# A nanobody against an iclR-type helix-turn-helix protein

Target, an HTH iclR-type domain-containing protein from a Candidatus Aenigmatarchaeota archaeon: MEKSKRPSFYKNTSENVLKIFDVLKKARDEDGSYLTVSEISRRSGLHRWTVSRTIDMYMSQFLDVVMPEELEHVGVKIKLVRLSDPGIKKDAVLRSIRIKI

Starting nanobody: QVQLQESGGGLVMTGGSLRLSCAVSGRTSDIIFLAWFRQAPGKEREFVSGMMYGGGETYSADSVKDRFTISRDKTKNTVYLQMNSLKPEDTAVYYCAALRATRVGSIRDPTTYDYWGQGTQVTVSS

This is the structural model for those sequences.
């Protein structure tokens, strides 16, 4: 039986999702711009790896993801994301976390 | 469709400064990157500086990275190129260009870009 891991894990994950959602929602509402993981990290205060993992594990179904195979300036792959629909509600995203936990 | 309109070119003395503007209008939600290119007479169009349209990362050619700064004013939907310490070698027609989310290729390759302005002349005199 899983011991008290679930409540702490869910709270931290939900906080990360909400921070990322708020950044993406604001950008979507302002001008619809895609953001890089690095820019989401800067605006949310979350570490870049936390942002990337949280998006990939919990949020990808709500996002338009563009991965130009190579935006070459030094051969770095760049992932760009935005909310796929400006009407997506944070509650829908949070519900998807609960299903996965 | 996206429309790009450059302004701010002109004649300036060596060592002077100039700020170019690129007004961006139309359906901008698919734009991921905006860049300035320049073309001197008899030469190919070359990358000068560019930025992620949503903010964050900027990129510049080595020949200008200490002198030119790219920025965006979201409220005016305008991208700027601040050019300082200008040299005669900077004389060219400057173009802004925009890259759509569906494109793949180098940000330094002009054939990657979907939308182009008509250009603005910059002349740096000795």
């Amino acid at each position: 039986m899983e011991k008290s891991k679930r409540p702490s894990f869910y709270k931290n994950t939900s906080e990360n999702v909400l921070k990322i959602f708020d950044v993406l929602k604001k950008a979507r509402d302002e001008d619809g711009s895609y953001l890089t993981v690095s820019e989401i990290s800067r605006r949310s205060g979350l570490h870049r790896w936390t942002v990337s993992r949280t998006i990939d594990m919990y949020m990808s179904q709500f996002l338009d993801v563009v991965m130009p195979e190579e935006l070459e300036h030094v051969g770095v792959k760049i992932k760009l994301v935005r909310l796929s629909d400006p009407g997506i509600k944070k509650d829908a995203v949070l519900r998807s976390i609960r299903i996965k936990i | 469709q996206v429309q790009l309109q450059e302004s701010g070119g002109g004649l300036v003395m060596t060592g002077g400064s100039l700020r170019l503007s690129c007004a961006v209008s139309g359906r901008t939600s698919d734009i991921i990157f905006l860049a300035w290119f320049r073309q001197a007479p008899g030469k190919e169009r070359e990358f000068v500086s560019g930025m992620m349209y949503g903010g964050g990362e900027t990129y510049s050619a080595d020949s200008v990275k200490d002198r030119f700064t790219i920025s965006r004013d979201k409220t005016k939907n305008t991208v700027y190129l601040q050019m300082n310490s200008l040299k005669p070698e900077d004389t060219a027609v400057y173009y802004c260009a925009a890259l759509r989310a569906t494109r793949v290729g180098s940000i330094r390759d002009p054939t990657t870009y979907d939308y182009w302005g008509q250009g603005t002349q910059v002349t740096v005199s000795s």

The site combined target helices bearing Glu30 and Arg43, strands bearing Leu80 and Arg82, a loop containing Tyr34 and Thr36, and an acidic loop from Pro68 to Glu72. All three of the nanobody's binding loops (CDRs) reached it, as did its framework. Numbering is sequential along each chain.

All structures and effects on binding were computed, not measured. Each design was built on and compared with the baseline, the best design up to that point.

## CDR2 and the neighbouring loops

The first design changed nanobody tyrosine 59 to leucine and arginine 108 to lysine. Tyr59 had grazed target Ile78, and Arg108 target Glu72 and His73. The modelled interface deteriorated. No reliable binding arrangement emerged, and the loss could not be assigned to either substitution.

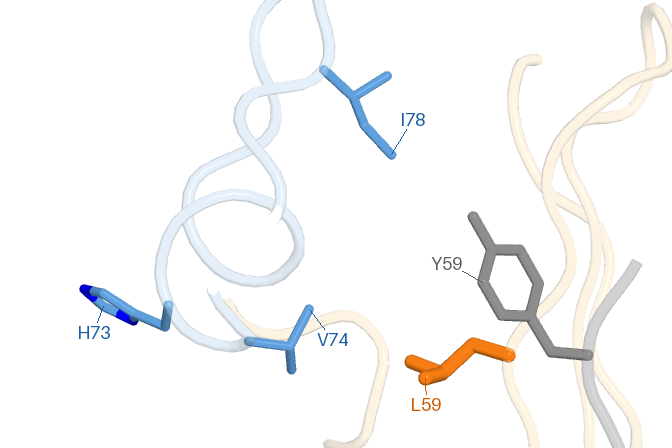
Tyrosine 59 to leucine near target His73, Val74 and Ile78, with the old side chain gray, the new one orange and the target's residues blue. Each close-up shows one of several predicted models, with close polar atoms joined by dashes; the text counts only contacts that most of the models share.

The next design changed serine 29 to proline, glycine 54 to alanine and alanine 101 to serine. The backbones of Ser29 and Gly54 had hydrogen-bonded to target Arg82 and Arg43, respectively, while Ala101 lay against target Tyr34. The result was a predicted loss, with the nanobody's placement uncertain. Proline and alanine restrict the backbone, which may have disturbed those bonds.

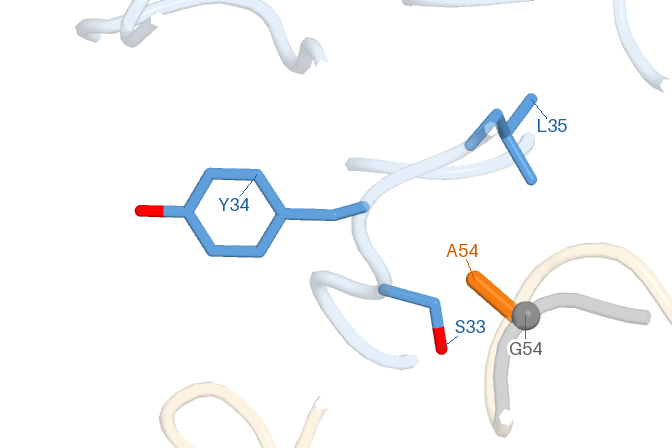
Glycine 54 to alanine, laid onto the baseline's pose, beside target Ser33, Tyr34 and Leu35.

Glycine 54 to alanine was then paired with tyrosine 59 to phenylalanine, altering the residues next to target Arg43 and Ile78. This design was predicted to bind worse and could not be placed reliably. Adding a methyl group and removing a hydroxyl are small changes, so at least one position seemed sensitive to fine detail.

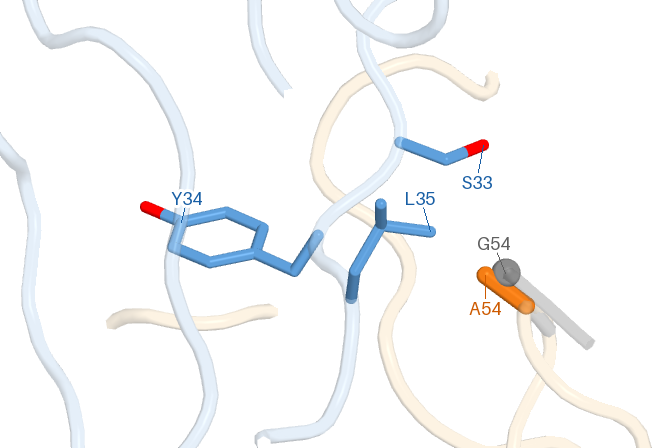
Glycine 54 to alanine beside target Ser33, Tyr34 and Leu35.

Another design changed serine 29 to valine, aspartate 30 to asparagine and valine 104 to isoleucine. Ser29 and Asp30 had both engaged target Arg82, Asp30 through a salt bridge, and Val104 had rested on target Glu69. The combination was predicted to be harmless, and the baseline stayed. Val29 kept the backbone bond, Asn30 hydrogen-bonded to Arg82, and Ile104 only brushed Glu69. A neutral partner apparently sufficed for the arginine.

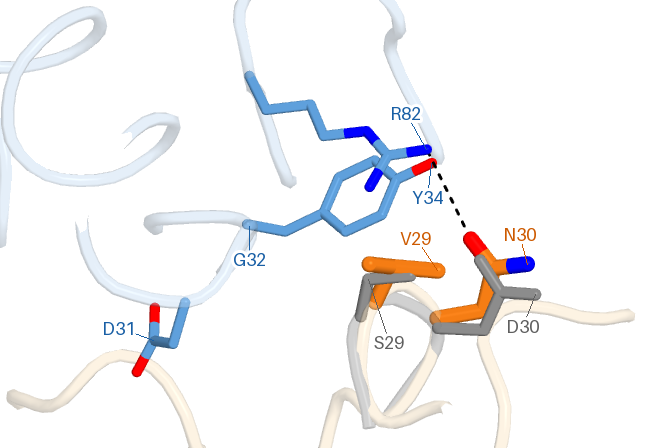
Serine 29 to valine and aspartate 30 to asparagine near target Asp31, Gly32, Tyr34 and Arg82.

Glycine 54 to alanine next accompanied serine 106 to threonine. Gly54 had bonded to target Arg43, while Ser106 had skimmed target Glu70 and Glu72. The modelled interaction got weaker, and no dependable complex formed. Every design containing Ala54 had now lost ground, suggesting a need for glycine's flexibility, although this substitution was never tested alone.

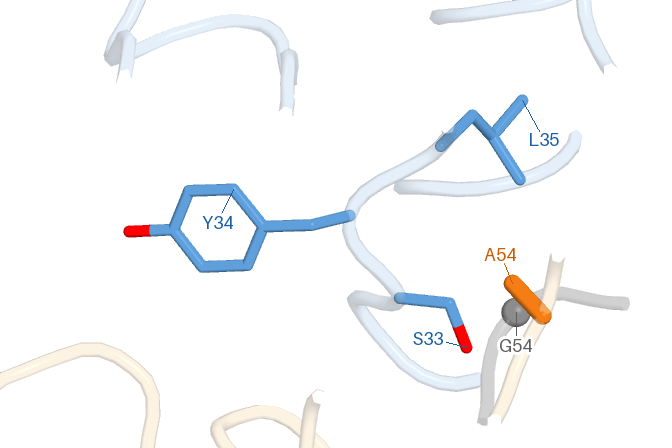
Glycine 54 to alanine, with target Ser33, Tyr34 and Leu35 drawn.

Within CDR2, tyrosine 53 to glutamine was combined with tyrosine 59 to isoleucine. The tyrosines had lightly touched target Ser33 and Ile78, respectively. The pair was predicted to be harmful and left the binding position unresolved. Such faint contacts did not explain the loss, but the rings may have helped shape the loop.

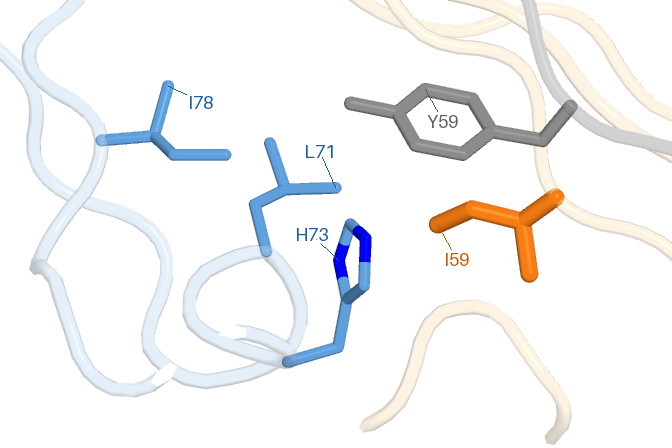
Tyrosine 59 to isoleucine near target Leu71, His73 and Ile78.

A related design changed tyrosine 53, beside target Ser33, to methionine, again with tyrosine 59 to isoleucine. It too was predicted to bind worse, without a trustworthy pose. Neither a polar nor a hydrophobic replacement at 53 had worked, though the shared Ile59 could have explained both results.

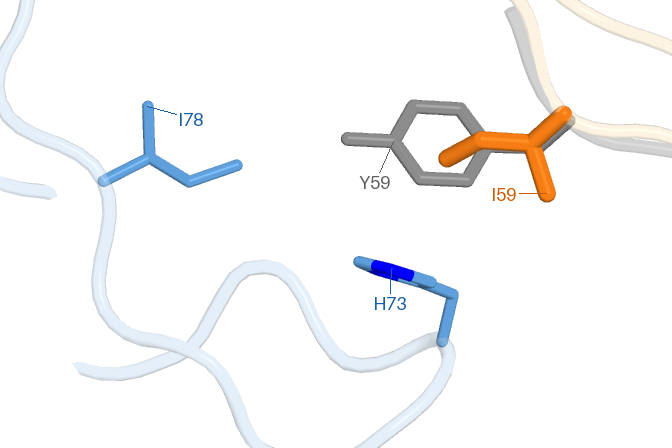
Tyrosine 59 to isoleucine, laid onto the baseline's pose, near target His73 and Ile78.

## CDR1 and CDR3

The following design changed threonine 28 to asparagine and glycine 105 to tyrosine. Thr28 had made no lasting target contact, and Gly105 had just reached target Glu70. The modelled interface deteriorated, leaving the arrangement in doubt. A ring in place of glycine may have crowded the target's acidic loop.

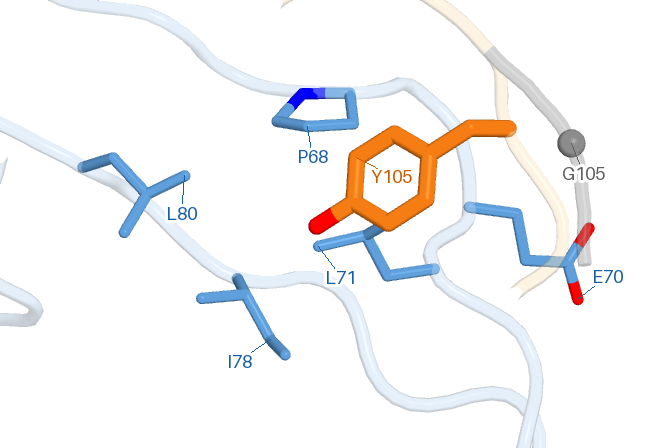
Glycine 105 to tyrosine, laid onto the baseline's pose, among target Pro68, Glu70, Leu71, Ile78 and Leu80.

Aspartate 30 to lysine and tyrosine 59 to aspartate replaced the salt-bridge partner of target Arg82 and the ring near target Ile78. A predicted loss followed, with no credible docking position. Lysine could have repelled the arginine, and aspartate was a poor chemical match for isoleucine.

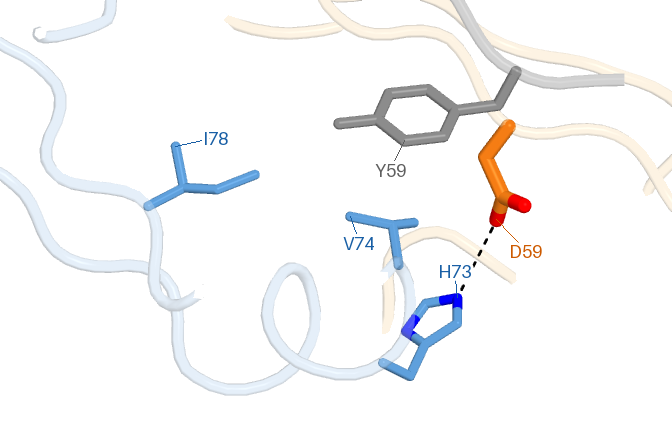
Tyrosine 59 to aspartate near target His73, Val74 and Ile78.

In CDR3, one design changed leucine 99 to methionine, serine 106 to asparagine and arginine 108 to tyrosine. Leu99 had no regular target contact, while the other two had grazed the stretch from target Glu70 to His73. The modelled interface improved, and this design became the baseline.

Asn106 packed against target Glu70, whereas Met99 and Tyr108 found no steady partner. Nanobody Ser29, Ile32 and Val104 gained contacts with target Gly32, Val66 and Pro68, respectively. The Asp30 salt bridge disappeared, as did the packing of Ile32 on target Tyr34 and Met52 on target Thr36. The benefit may have come from this redistribution, and no single substitution could be credited.

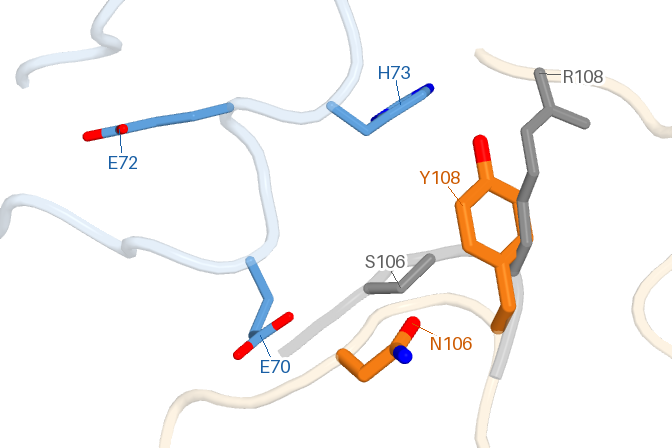
Serine 106 to asparagine and arginine 108 to tyrosine near target Glu70, Glu72 and His73.

On this baseline, alanine 101 to tyrosine was combined with tyrosine 108 to serine. Ala101 had sat against target Tyr34, and Tyr108 had lacked a consistent contact. The modelled interaction got weaker, with no well-defined pose. Space that suited a methyl group may have been too tight for a ring.

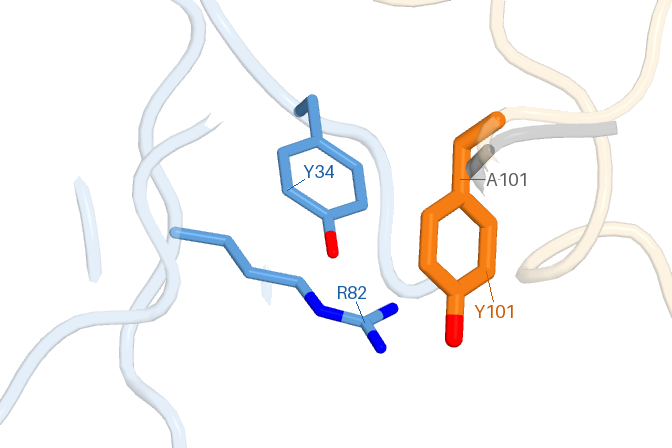
Alanine 101 to tyrosine near target Tyr34 and Arg82.

## The surface around Thr36 and Leu80

The next design changed methionine 52 to valine and glutamate 57 to aspartate. Met52 had contacted target Ile78 and Leu80, while Glu57 had both touched and hydrogen-bonded to target Thr36. The pair brought a large predicted gain and was carried forward as the baseline.

The nanobody shifted on the target. Val52 lay against Thr36 and Leu80, and Asp57 stayed on Thr36 without the hydrogen bond. Nanobody Ile32 picked up target Tyr34 and Pro68, and Tyr59 reached target Glu70, although Ile107 left target Leu71. Both new side chains were shorter, which probably let the surfaces fit together more closely.

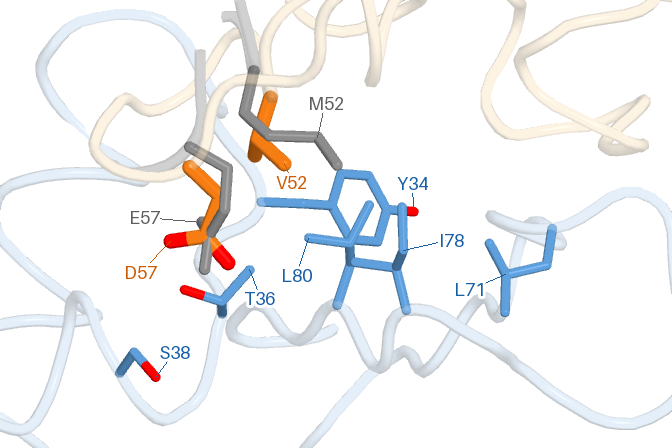
Methionine 52 to valine and glutamate 57 to aspartate near target Tyr34, Thr36, Ser38, Leu71, Ile78 and Leu80.

Valine 52 to tryptophan and glycine 105 to tryptophan came next. Val52 had touched target Thr36 and Leu80, and Gly105 had by then formed a backbone-to-backbone hydrogen bond with target Glu69. The design was predicted to bind far worse.

Trp52 added a contact with target Ile78, while Trp105 packed on target Pro68, Leu71 and Leu80 but lacked the backbone bond. The pose moved, restoring the Asp30 salt bridge and the contact of Val104 with Glu69. However, Ile32 lost target Val66 and Pro68, and Tyr59 lost Glu70. The large rings seem to have made their own contacts at the expense of the surrounding fit.

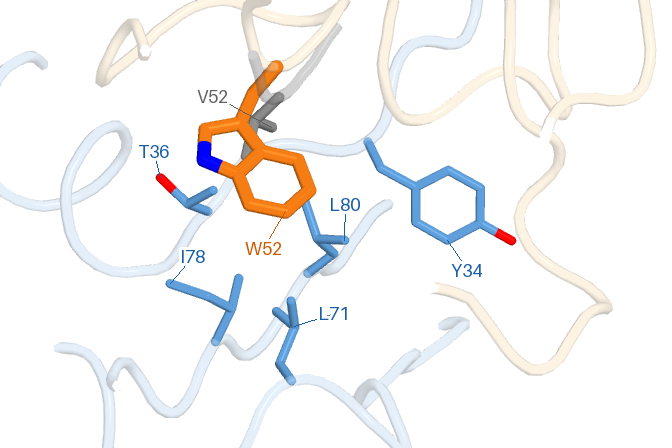
Valine 52 to tryptophan among target Tyr34, Thr36, Leu71, Ile78 and Leu80.

## The acidic loop and the hydrophobic patch

A further design changed leucine 34 to methionine and tyrosine 108 to histidine. Nanobody Leu34 had no persistent target contact. In the baseline's pose, Tyr108 had packed against target Glu70 and Leu71 and hydrogen-bonded to the Glu70 backbone. The substitutions were predicted to be helpful and formed the new baseline.

His108 rested on target Leu71 and Glu72, and Val104 gained target Val66. The smaller ring may have suited the acidic loop better, though Met34, still without a steady contact, could have contributed from within the nanobody.

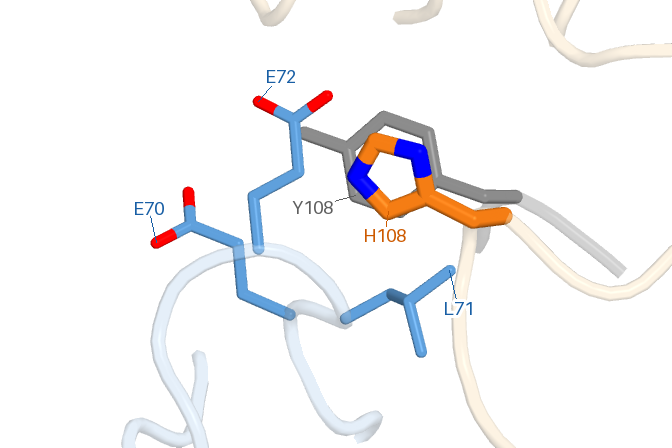
Tyrosine 108 to histidine beside target Glu70, Leu71 and Glu72.

Serine 29 to valine was then paired with asparagine 106 to serine. Ser29 had bonded to target Arg82, while Asn106 had packed on target Glu69 and hydrogen-bonded to the Leu71 backbone. Predicted binding was essentially unchanged, so the baseline was kept. Val29 again preserved the backbone bond, and Ser106 only brushed target Glu69 and Glu72. The Asp30 salt bridge returned, perhaps offsetting the lost contacts.

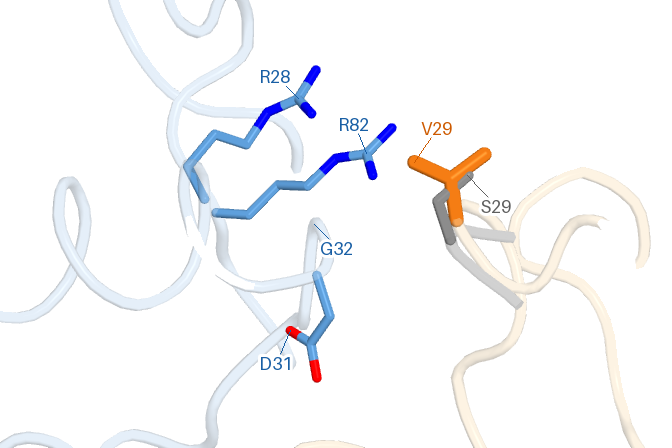
Serine 29 to valine near target Arg28, Asp31, Gly32 and Arg82.

Another design changed isoleucine 32 to serine, valine 52 to methionine and alanine 101 to phenylalanine. Ile32 had spanned target Tyr34, Val66, Pro68 and Leu80, with Val52 on Thr36 and Leu80, and Ala101 on Tyr34. The modelled interface deteriorated sharply, and no reliable pose remained. Serine probably left the hydrophobic patch uncovered, while the larger residues may have crowded its edges.

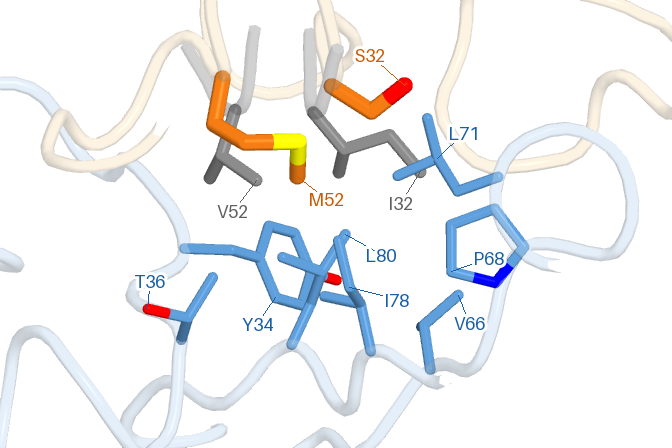
Valine 52 to methionine and isoleucine 32 to serine near target Tyr34, Thr36, Val66, Pro68 and Leu80.

Glycine 55 to lysine, glycine 105 to arginine and isoleucine 107 to arginine were introduced together. Gly55 had grazed target Glu39. Gly105 and Ile107 had both bonded backbone to backbone with target Glu69, and Ile107 had also touched Glu70 and Ile78. The result was a large predicted loss, with the complex poorly defined. Positive charge might seem suited to nearby glutamates, but these long side chains may have disrupted the backbone pairing.

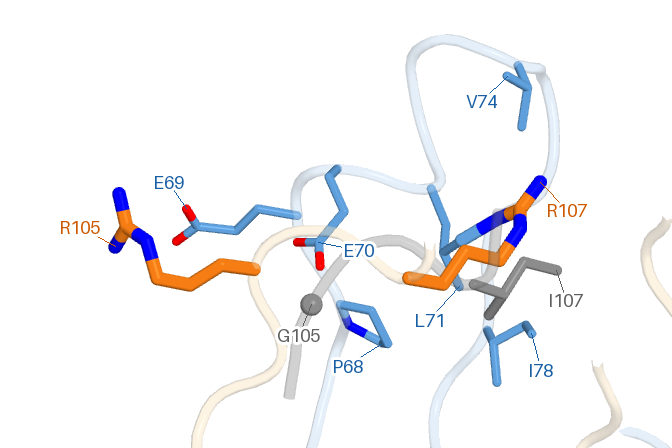
Isoleucine 107 to arginine and glycine 105 to arginine near target Pro68, Glu69, Glu70, Leu71 and Ile78.

A design with isoleucine 32 to leucine, glycine 105 to aspartate and isoleucine 107 to methionine altered the residue covering the hydrophobic patch and both backbone partners of target Glu69. The modelled interaction got much weaker.

Leu32 kept target Tyr34 and Leu80 but missed Val66 and Pro68. Asp105 sat near the like charge of target Glu70, and Met107 lay on target Leu71. The backbone bonds to Glu69 vanished, along with the contacts of Asn106 and the packing of Tyr59 on Glu70. Charge repulsion and altered side-chain shape plausibly both contributed.

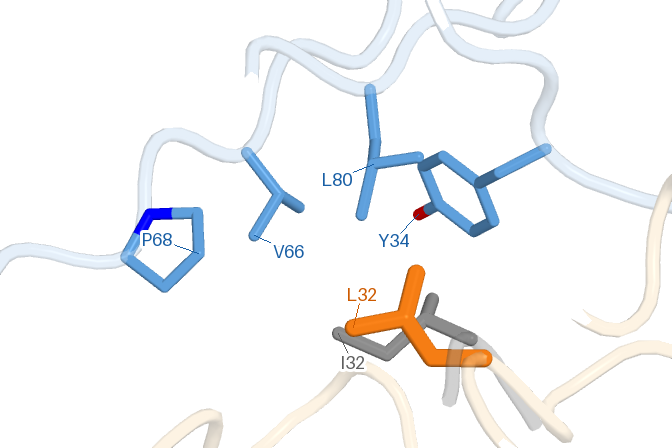
Isoleucine 32 to leucine near target Tyr34, Val66, Pro68 and Leu80.

## The complex as a whole

The best design carried Met34, Val52, Asp57, Met99, Asn106 and His108. It was predicted to bind far better than the starting nanobody, with a confidently modelled interface.

Its sequence was: QVQLQESGGGLVMTGGSLRLSCAVSGRTSDIIFMAWFRQAPGKEREFVSGMVYGGGDTYSADSVKDRFTISRDKTKNTVYLQMNSLKPEDTAVYYCAAMRATRVGNIHDPTTYDYWGQGTQVTVSS

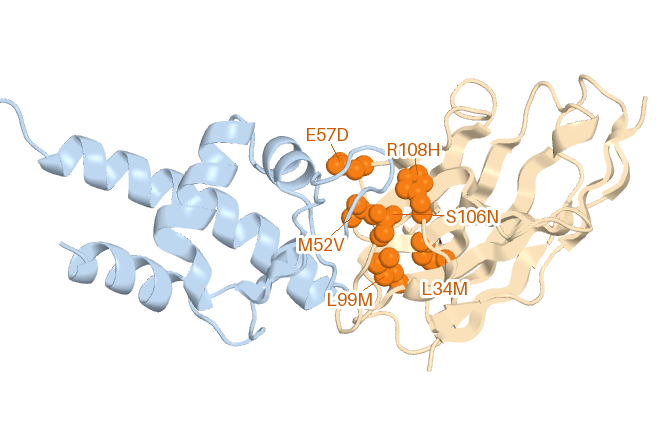
The final complex, with the target pale blue, the nanobody pale orange and the side chains that differ from the start as orange spheres.

## What this target wants from a binder

The predictions favored compact side chains on the target's hydrophobic patch: isoleucine at nanobody position 32 across Tyr34, Val66, Pro68 and Leu80, valine at 52, alanine at 101 and valine at 104. They also favored a short aspartate at 57 against target Thr36 and tyrosine at 59 against target Glu70 and Ile78.

Along the acidic loop, they favored nanobody Gly105 and Ile107 pairing with the Glu69 backbone, with asparagine or serine at 106 and histidine at 108. At the rim, the backbones of Gly54 and residue 29, either serine or valine, held target Arg43 and Arg82. Framework Arg72 and Lys74 formed salt bridges with target Asp31 and Glu30, though neither was varied. The Asp30 salt bridge appeared dispensable.

The predictions disfavored large rings at 52, 101 and 105, either charge at 105, lysine at 30, arginine at 107, and the replacements tried for Ile32, Tyr53, Gly54 and Tyr59. Because substitutions always came in groups, each preference remains an inference, but together they favor a close fit over added bulk or charge.